# Mutational analysis of a minibinder against an Enterobacterales cytoplasmic protein

The target was a cytoplasmic protein from Enterobacterales.

Target sequence: MFDIRNEEFTFAIAPFERVVDNEADPVNHHWDWIQSWVEFSVSGLKVAFKTEFTVGELKMLKKEFSAFHQALINQQKIRSFNYQSDIHQLDMILTNEKSIDGVTVDFILRPEPHADSVQVKGSFGLDESYFPDILNRLDEMIQWQN

Starting binder: MIKLGELEPDLRRHVFRRARQALKAEFGIEDEDIHYALAEILAERISDDKLEASVYLRDGRRLDLIIDIG

Predicted complex (target, then binder):
């Protein structure tokens, strides 16, 4: 379960089903889909919806979160990362331009993938302490079995 | 045209498979690079058994294809 919580908000992604691609790659499984619940809550607002991610895009997310984690450890700035999920229900921009000690995550949630659907936009900061759990949860999603 | 995510799940997975195969065939984009390269997939059912997909890359390239769905 991808899960970021503090006193002010919760942002969570929980896998619940793996859909295997019919052109299975016994080595990589890159094109399997991981169906997930997304939850975001703050005082006065709760958002929850289903989405899905390919294993490949989750591996890309893991690679990029790892790079930001190393940047925080090494007190280095790196290029921002702009993520859009394959079905465009989750956008994230990761930056460490404002502080070498933290990563800003600017996000957009689209509960329904319609062109005119409601969007929920927000921002939160991650210090180094969040990254081990984020990376472990991305591995859990990548390795999810029914 | 509608977005990939607006399609029924089995259909969007089928469309996505055909799009990634076409990107590899036409542009040589390998599996590990697709998620960095892809900007948008738009689709329109044109008959009971055909769907038109437009695949847009972040670098501005575009690929159009007709997908069998019947």
């Amino acid at each position: 379960m991808f899960d970021i919580r503090n006193e002010e908000f919760t942002f969570a992604i929980a896998p619940f089903e793996r859909v295997v691609d019919n052109e299975a790659d016994p080595v990589n499984h890159h094109w399997d889909w991981i169906q997930s619940w997304v939850e975001f809550s703050v005082s006065g607002l709760k958002v929850a919806f289903k989405t899905e991610f390919t294993v490949g895009e989750l591996k890309m997310l893991k690679k990029e979160f790892s790079a930001f984690h190393q940047a925080l450890i090494n007190q280095q700035k790196i290029r921002s990362f702009n993520y859009q999920s394959d079905i465009h229900q989750l956008d994230m921009i990761l930056t460490n331009e404002k502080s070498i000690d933290g990563v800003t995550v600017d996000f957009i949630l689209r509960p329904e993938p319609h062109a005119d659907s409601v969007q929920v936009k927000g921002s939160f900061g991650l210090d180094e302490s969040y990254f081990p759990d984020i990376l472990n949860r991305l591995d859990e999603m990548i390795q999810w079995q029914n | 045209m509608i977005k990939l995510g607006e399609l029924e799940p089995d259909l969007r997975r089928h469309v996505f498979r055909r799009a990634r195969q076409a990107l590899k065939a036409e542009f040589g984009i390998e599996d590990e690079d697709i998620h960095y390269a892809l900007a948008e997939i738009l689709a329109e059912r044109i008959s009971d058994d055909k769907l038109e997909a437009s695949v847009y890359l972040r670098d501005g390239r575009r690929l159009d294809l007709i997908i069998d769905i019947g």

All structures and binding outcomes reported here were predicted by computation rather than measured.

## Round 1: A43V

A43V improved predicted affinity and became the baseline. Neither alanine nor valine at this position in the binder's first strand made steady contact with the target. Valine favors strands and may have stabilized the fold, but the contacts did not explain the gain.

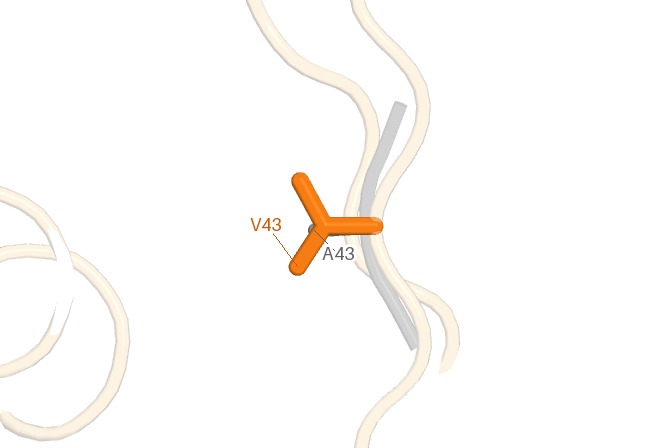
Close-up of A43V, with no target residue near enough to draw; close-ups show the old side chain in gray, the new one in orange and target residues in blue. Only one of the repeated predictions is pictured each time, with dashes for its possible hydrogen bonds; the text counts only contacts that most of the models share.

## Round 2: K3P

The K3P variant was predicted to bind about as well as the baseline and was not kept. In the binder's N-terminal loop, proline rested against target A115, as lysine had. Binder E6 gained a hydrogen bond to the A115 backbone, while binder E40 lost one to target H88. The lysine charge appeared dispensable.

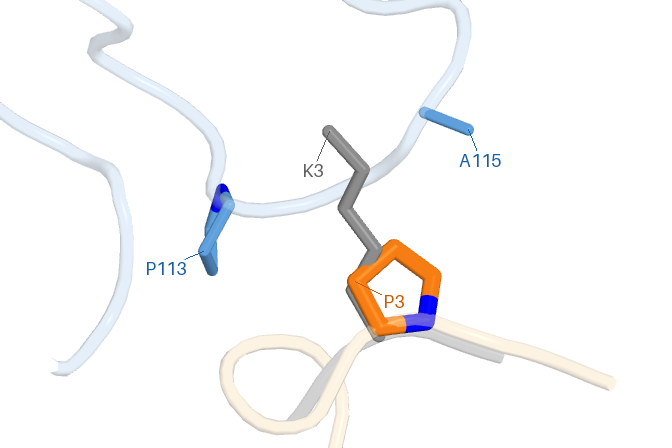
Close-up of K3P with target P113 and A115.

## Round 3: R13L

R13L sharply reduced predicted affinity and was discarded. From the binder's first helix, R13 had lain against target V19 and W33 and formed a salt bridge with E52. Leucine touched target W33 and D21 but lost V19 and the salt bridge. Binder D31 also parted from target H30, and binder H35 from target T54. The site probably needed both arginine's long aliphatic stem and its charged tip.

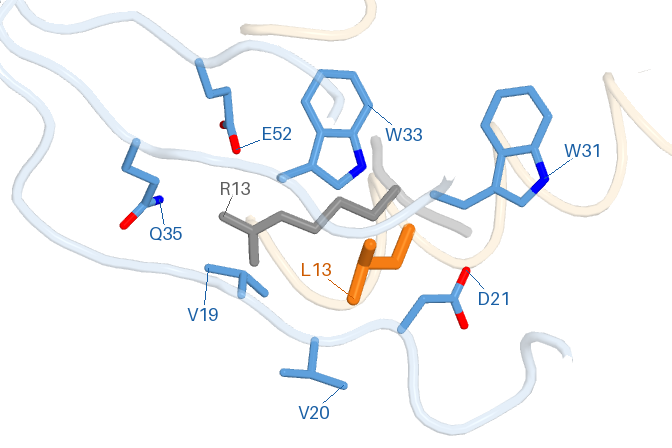
Close-up of R13L with target V19, D21, W33, E52 and their neighbors.

## Round 4: K3P and H35T

With K3P and H35T, computed binding came out stronger, and both mutations entered the baseline. In the binder's second helix, H35 had contacted target W31, T54, G56, E57 and M60 and hydrogen-bonded to H30, D86 and the E57 backbone. Threonine kept only the H30 bond and the packing against E57 and M60, while P3 made no steady contact.

Elsewhere, binder E32 gained a salt bridge with target K63, binder E6 bonded to the target A115 backbone, and binder F16 reached target T54, although binder R12 stopped packing against target E52. Because K3P alone had been neutral, H35T was the likelier source of the gain. Its smaller side chain may have let the helix settle more favorably despite making fewer contacts itself.

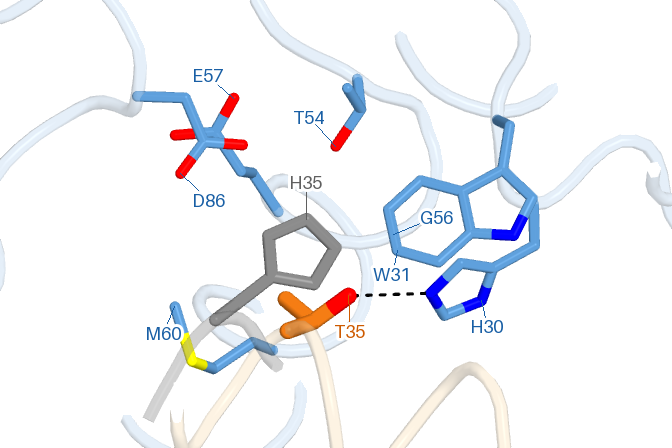
Close-up of H35T with target H30, E57, M60, D86 and their neighbors.

## Round 5: D31Y and T35H

Predicted affinity was severely compromised by D31Y with T35H, and neither was kept. Binder D31, in the second helix, had nestled against target H30 and W31, hydrogen-bonding to W31 and, through the backbone, to H30. Tyrosine removed a like-charge approach to target D25 but retained only the W31 packing. Histidine at binder position 35 recovered many of its earlier contacts, though not the bond to target H30. The salt bridges from binder R18 and E32 to target E23 and K63, respectively, disappeared. Either mutation could have contributed.

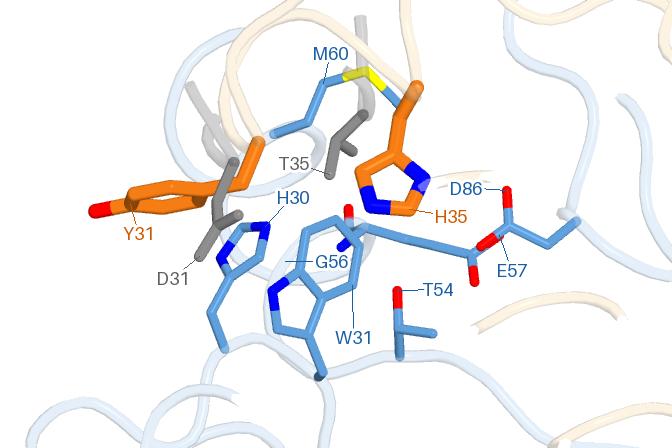
Close-up of D31Y and T35H with target H30, W31, T54, E57, D86 and their neighbors.

## Round 6: R58K

The R58K variant was a weaker predicted binder than the baseline and was dropped. This binder loop residue only grazed target N82 and Q84 as arginine, and N82 alone as lysine. The salt bridge between binder R18 and target E23 was also lost. Such marginal local contacts offered no clear explanation.

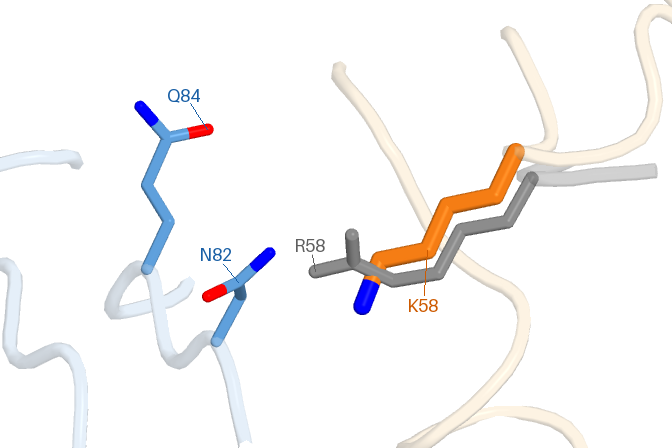
Close-up of R58K with target N82 and Q84.

## Round 7: R20K

R20K greatly reduced predicted affinity and was rejected. In the binder's first helix, R20 had formed a salt bridge with target D21 while lying against W31. Lysine kept the W31 contact but not the bridge. Binder F16 lost target W31, and binder E6 lost target H114 and A115. New contacts from binder P3, Q21 and D31 evidently did not compensate. Positive charge alone seemed insufficient, perhaps because only arginine's longer reach and flat guanidinium group could serve both the aspartate and the tryptophan.

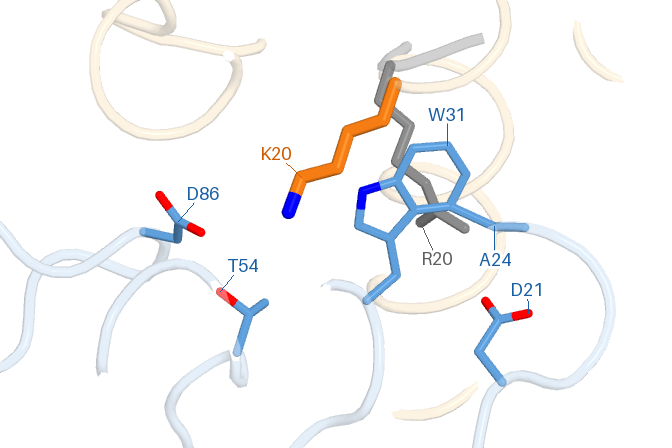
Close-up of R20K with target D21, W31 and their neighbors.

## Round 8: Y36F and E40T

With Y36F and E40T, predicted binding came out far weaker, and the baseline stood. Binder Y36, in the second helix, had leaned on target M60 and hydrogen-bonded to E64. Binder E40, in the first strand, had touched target H88. The variant could not be placed reliably on the target, so its contacts were unknown. Phenylalanine lacks the hydroxyl needed for the E64 bond, but its effect could not be separated from that of E40T.

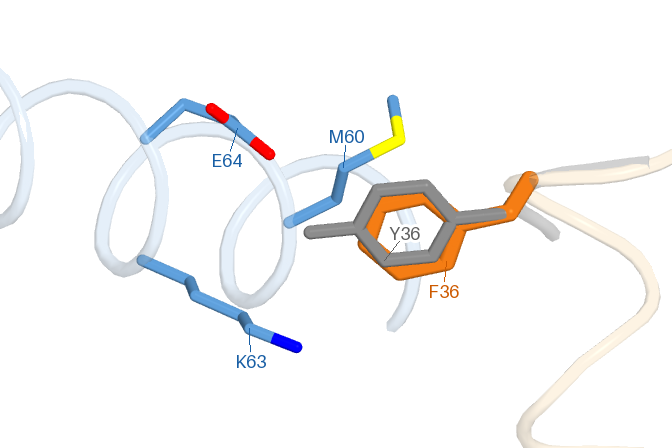
Close-up of Y36F with target M60, K63 and E64.

## Round 9: I34V

Predicted affinity fell steeply with I34V, which was not retained. Both residues contacted target W31 from the binder's second helix. However, the neighboring salt bridge from binder E32 to target K63 and the hydrogen bond from binder T35 to target H30 were lost. Removing a single methylene group may have loosened the packing enough to shift the helix.

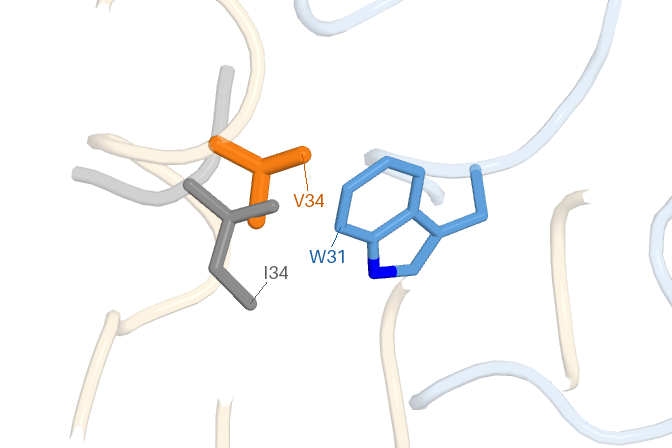
Close-up of I34V with target W31.

## Round 10: Y36S

The Y36S variant was predicted to bind far more weakly than the baseline and was discarded. Serine only brushed target M60 and made no bond to E64. Binder D31 and T35 lost their hydrogen bonds to target H30, and binder E32 its salt bridge with target K63. A hydroxyl on so short a side chain apparently could not replace one held out by an aromatic ring.

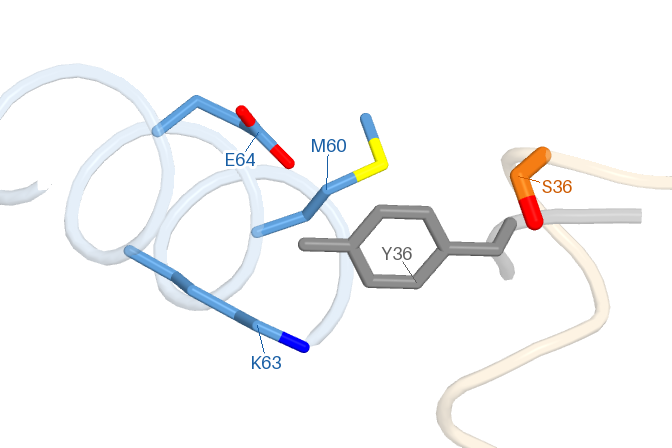
Close-up of Y36S with target M60, K63 and E64.

## Round 11: Y36H

Y36H markedly reduced predicted affinity and was not kept. Although aromatic and able to hydrogen-bond, histidine made no steady target contact, and the same neighboring interactions vanished as with serine. Tyrosine's ability to cover target M60 while reaching E64 probably anchored the binder's second helix.

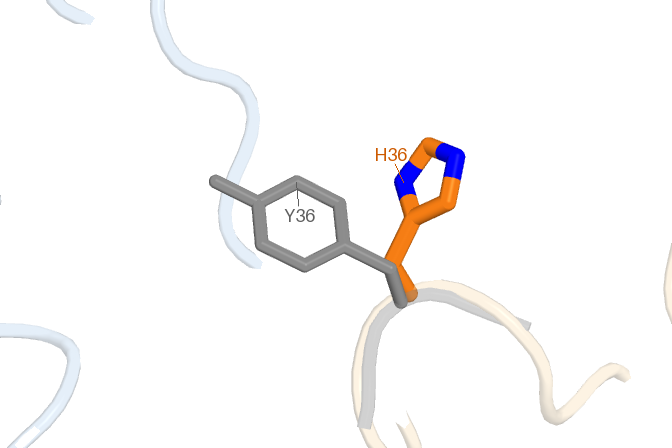
Close-up of Y36H, with the old binder laid onto the new pose and no target residue near enough to draw.

## Round 12: I29M

With I29M, computed binding came out stronger, and the variant became the baseline. Neither residue at this binder loop position touched the target steadily. Binder R12 lost contact with target I87, and binder R18 its salt bridge with target E23, suggesting that neither interaction was essential. The contacts did not account for the gain, which may have arisen within the binder's fold.

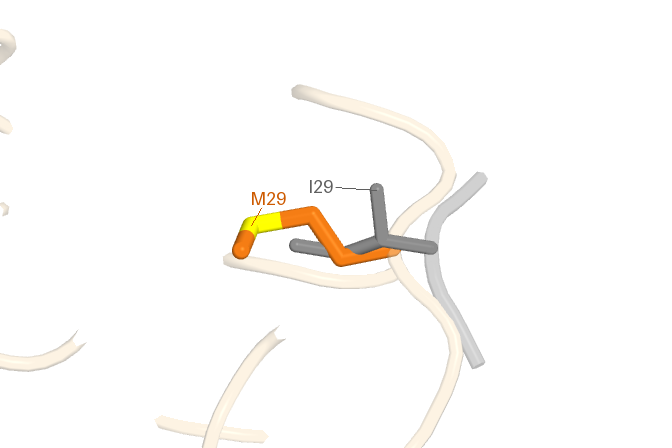
Close-up of I29M, with no target residue near enough to draw.

## Round 13: E6T and T35I

Predicted affinity was compromised by E6T with T35I, and the pair was dropped. In the binder's N-terminal loop, T6 touched target P113 and H114 but lacked the bond that E6 had made to the A115 backbone. Binder I35 contacted target H30, W31, G56 and M60, giving up the E57 contact and the H30 hydrogen bond. Backbone hydrogen bonds from binder D31 to target H30 and from binder A39 to target H88 also disappeared. This round alone could not apportion the loss.

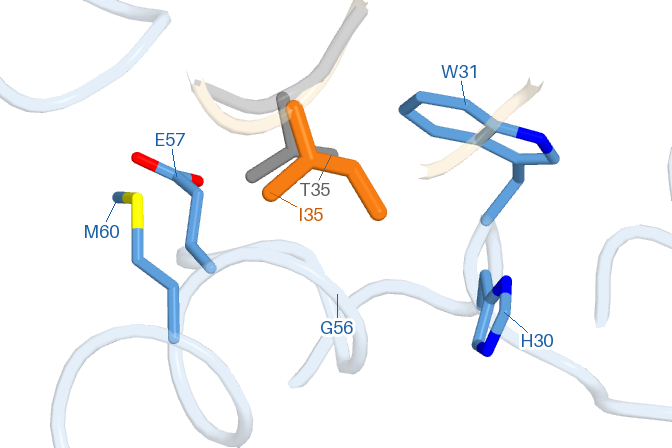
Close-up of T35I with target H30, W31, G56, E57 and M60.

## Round 14: T35I

The single T35I variant was also a weaker predicted binder than the baseline and was rejected. Isoleucine made the same contacts as in round 13, and neither it nor binder D31 hydrogen-bonded to target H30. T35I was thus sufficient for a predicted loss, leaving the effect of E6T unresolved. Added nonpolar bulk seemed a poor exchange for threonine's hydroxyl.

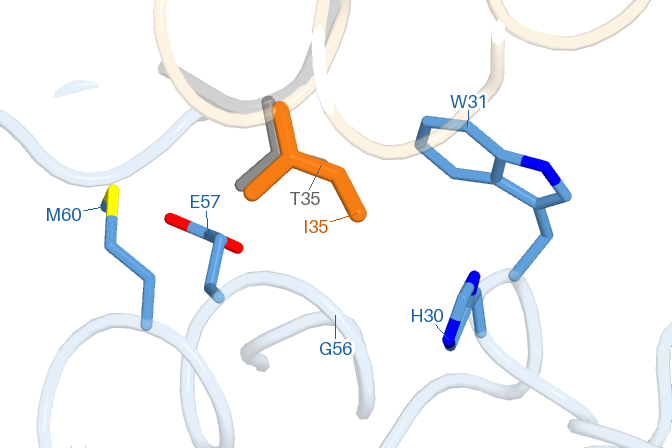
Close-up of T35I alone with target H30, W31, G56, E57 and M60.

## Round 15: T35N

T35N was roughly neutral for predicted affinity and was not adopted. Asparagine preserved the hydrogen bond to target H30 and contacted W31, G56 and M60. Binder R12 regained target I87. Binder D31 again lost its backbone bond to target H30, so that loss alone was unlikely to explain T35I. Since the larger histidine could also bond to H30 yet had fared worse in round 4, the position appeared to favor small size together with polarity.

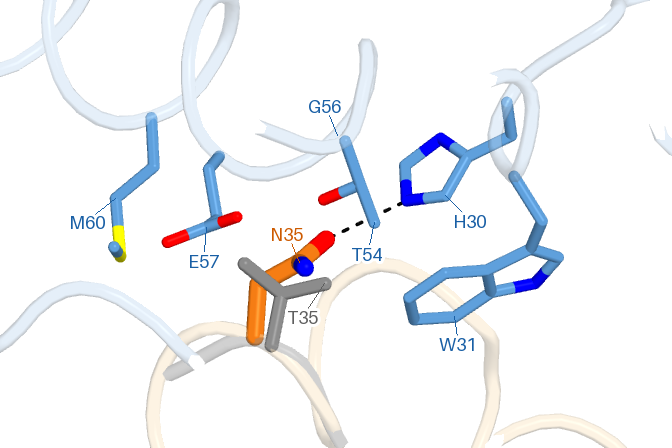
Close-up of T35N with target H30, W31, G56, M60 and their neighbors.

## Round 16: R12Y

With R12Y, predicted binding came out about equal to the baseline, which was retained. In the binder's first helix, tyrosine replaced the salt bridge to target E52 with a hydrogen bond and lay against E52 and I87. The added packing may have offset the lost charge.

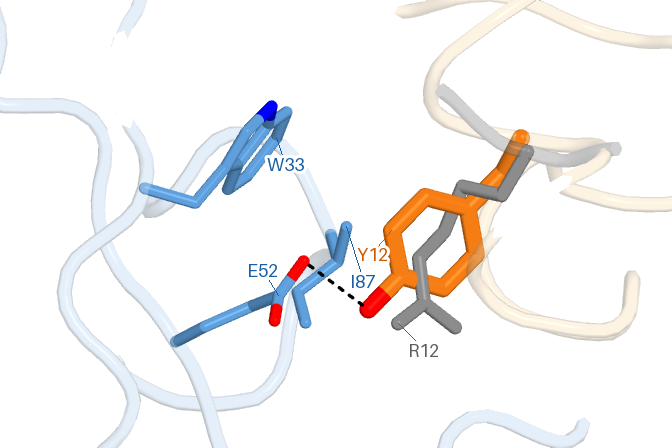
Close-up of R12Y with target W33, E52 and I87.

## Round 17: Q21H

Predicted affinity was essentially unaltered by Q21H, and it was not kept. Histidine in the binder's first helix hydrogen-bonded to target E23, as glutamine had, and binder R17 gained a contact with target N22. Either polar side chain appeared adequate.

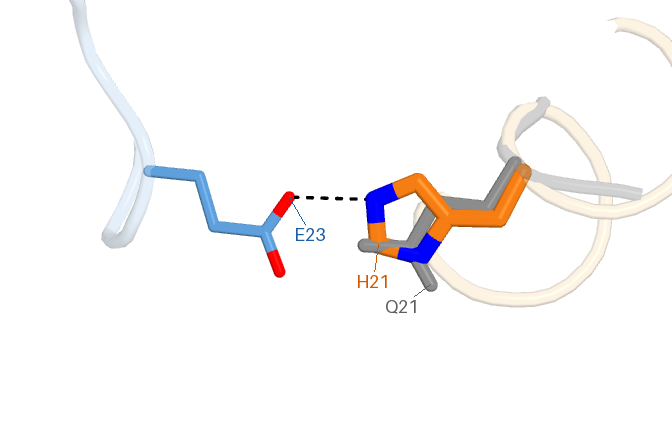
Close-up of Q21H with target E23.

## Final design and target preferences

The best design was that of round 12, carrying K3P, I29M, H35T and A43V. It was predicted to bind far more strongly than the starting design, with a confidently modelled interface.

Final binder: MIPLGELEPDLRRHVFRRARQALKAEFGMEDEDITYALAEILVERISDDKLEASVYLRDGRRLDLIIDIG

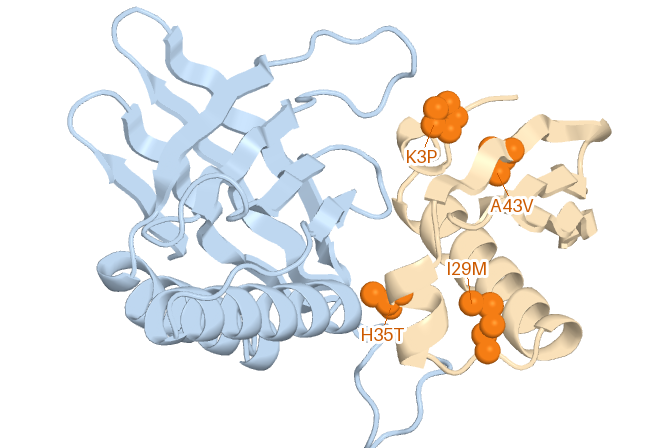
The final complex, with the target in pale blue, the binder in pale orange and side chains that differ from the start as orange spheres.

The predictions favored a first helix that combined positive charge with packing against the target's tryptophans. Binder R13 spanned target V19, W33 and E52, and binder R20 linked target D21 and W31, with arginine preferred at both. Binder F16 lay against target W31 and W33, and binder R17 paired with target D21 and E23, although neither binder residue was varied. Binder positions 12 and 21 tolerated alternative hydrogen-bond donors.

In the second helix, the predictions favored I34 against target W31, a small polar residue at position 35 bonded to target H30, and Y36 spanning target M60 and E64. Binder D31 supported this patch at target H30 and W31, as did binder E32 at target K63. Outside the main interface, the binder benefited from V43 and M29, possibly through its fold.

The predictions argued against leucine at binder position 13, lysine at 20 or 58, valine at 34, isoleucine and probably histidine at 35, and serine or histidine at 36. They also disfavored the pairs D31Y with T35H and Y36F with E40T. Even conservative mutations carried large predicted costs where side-chain reach and shape appeared to matter.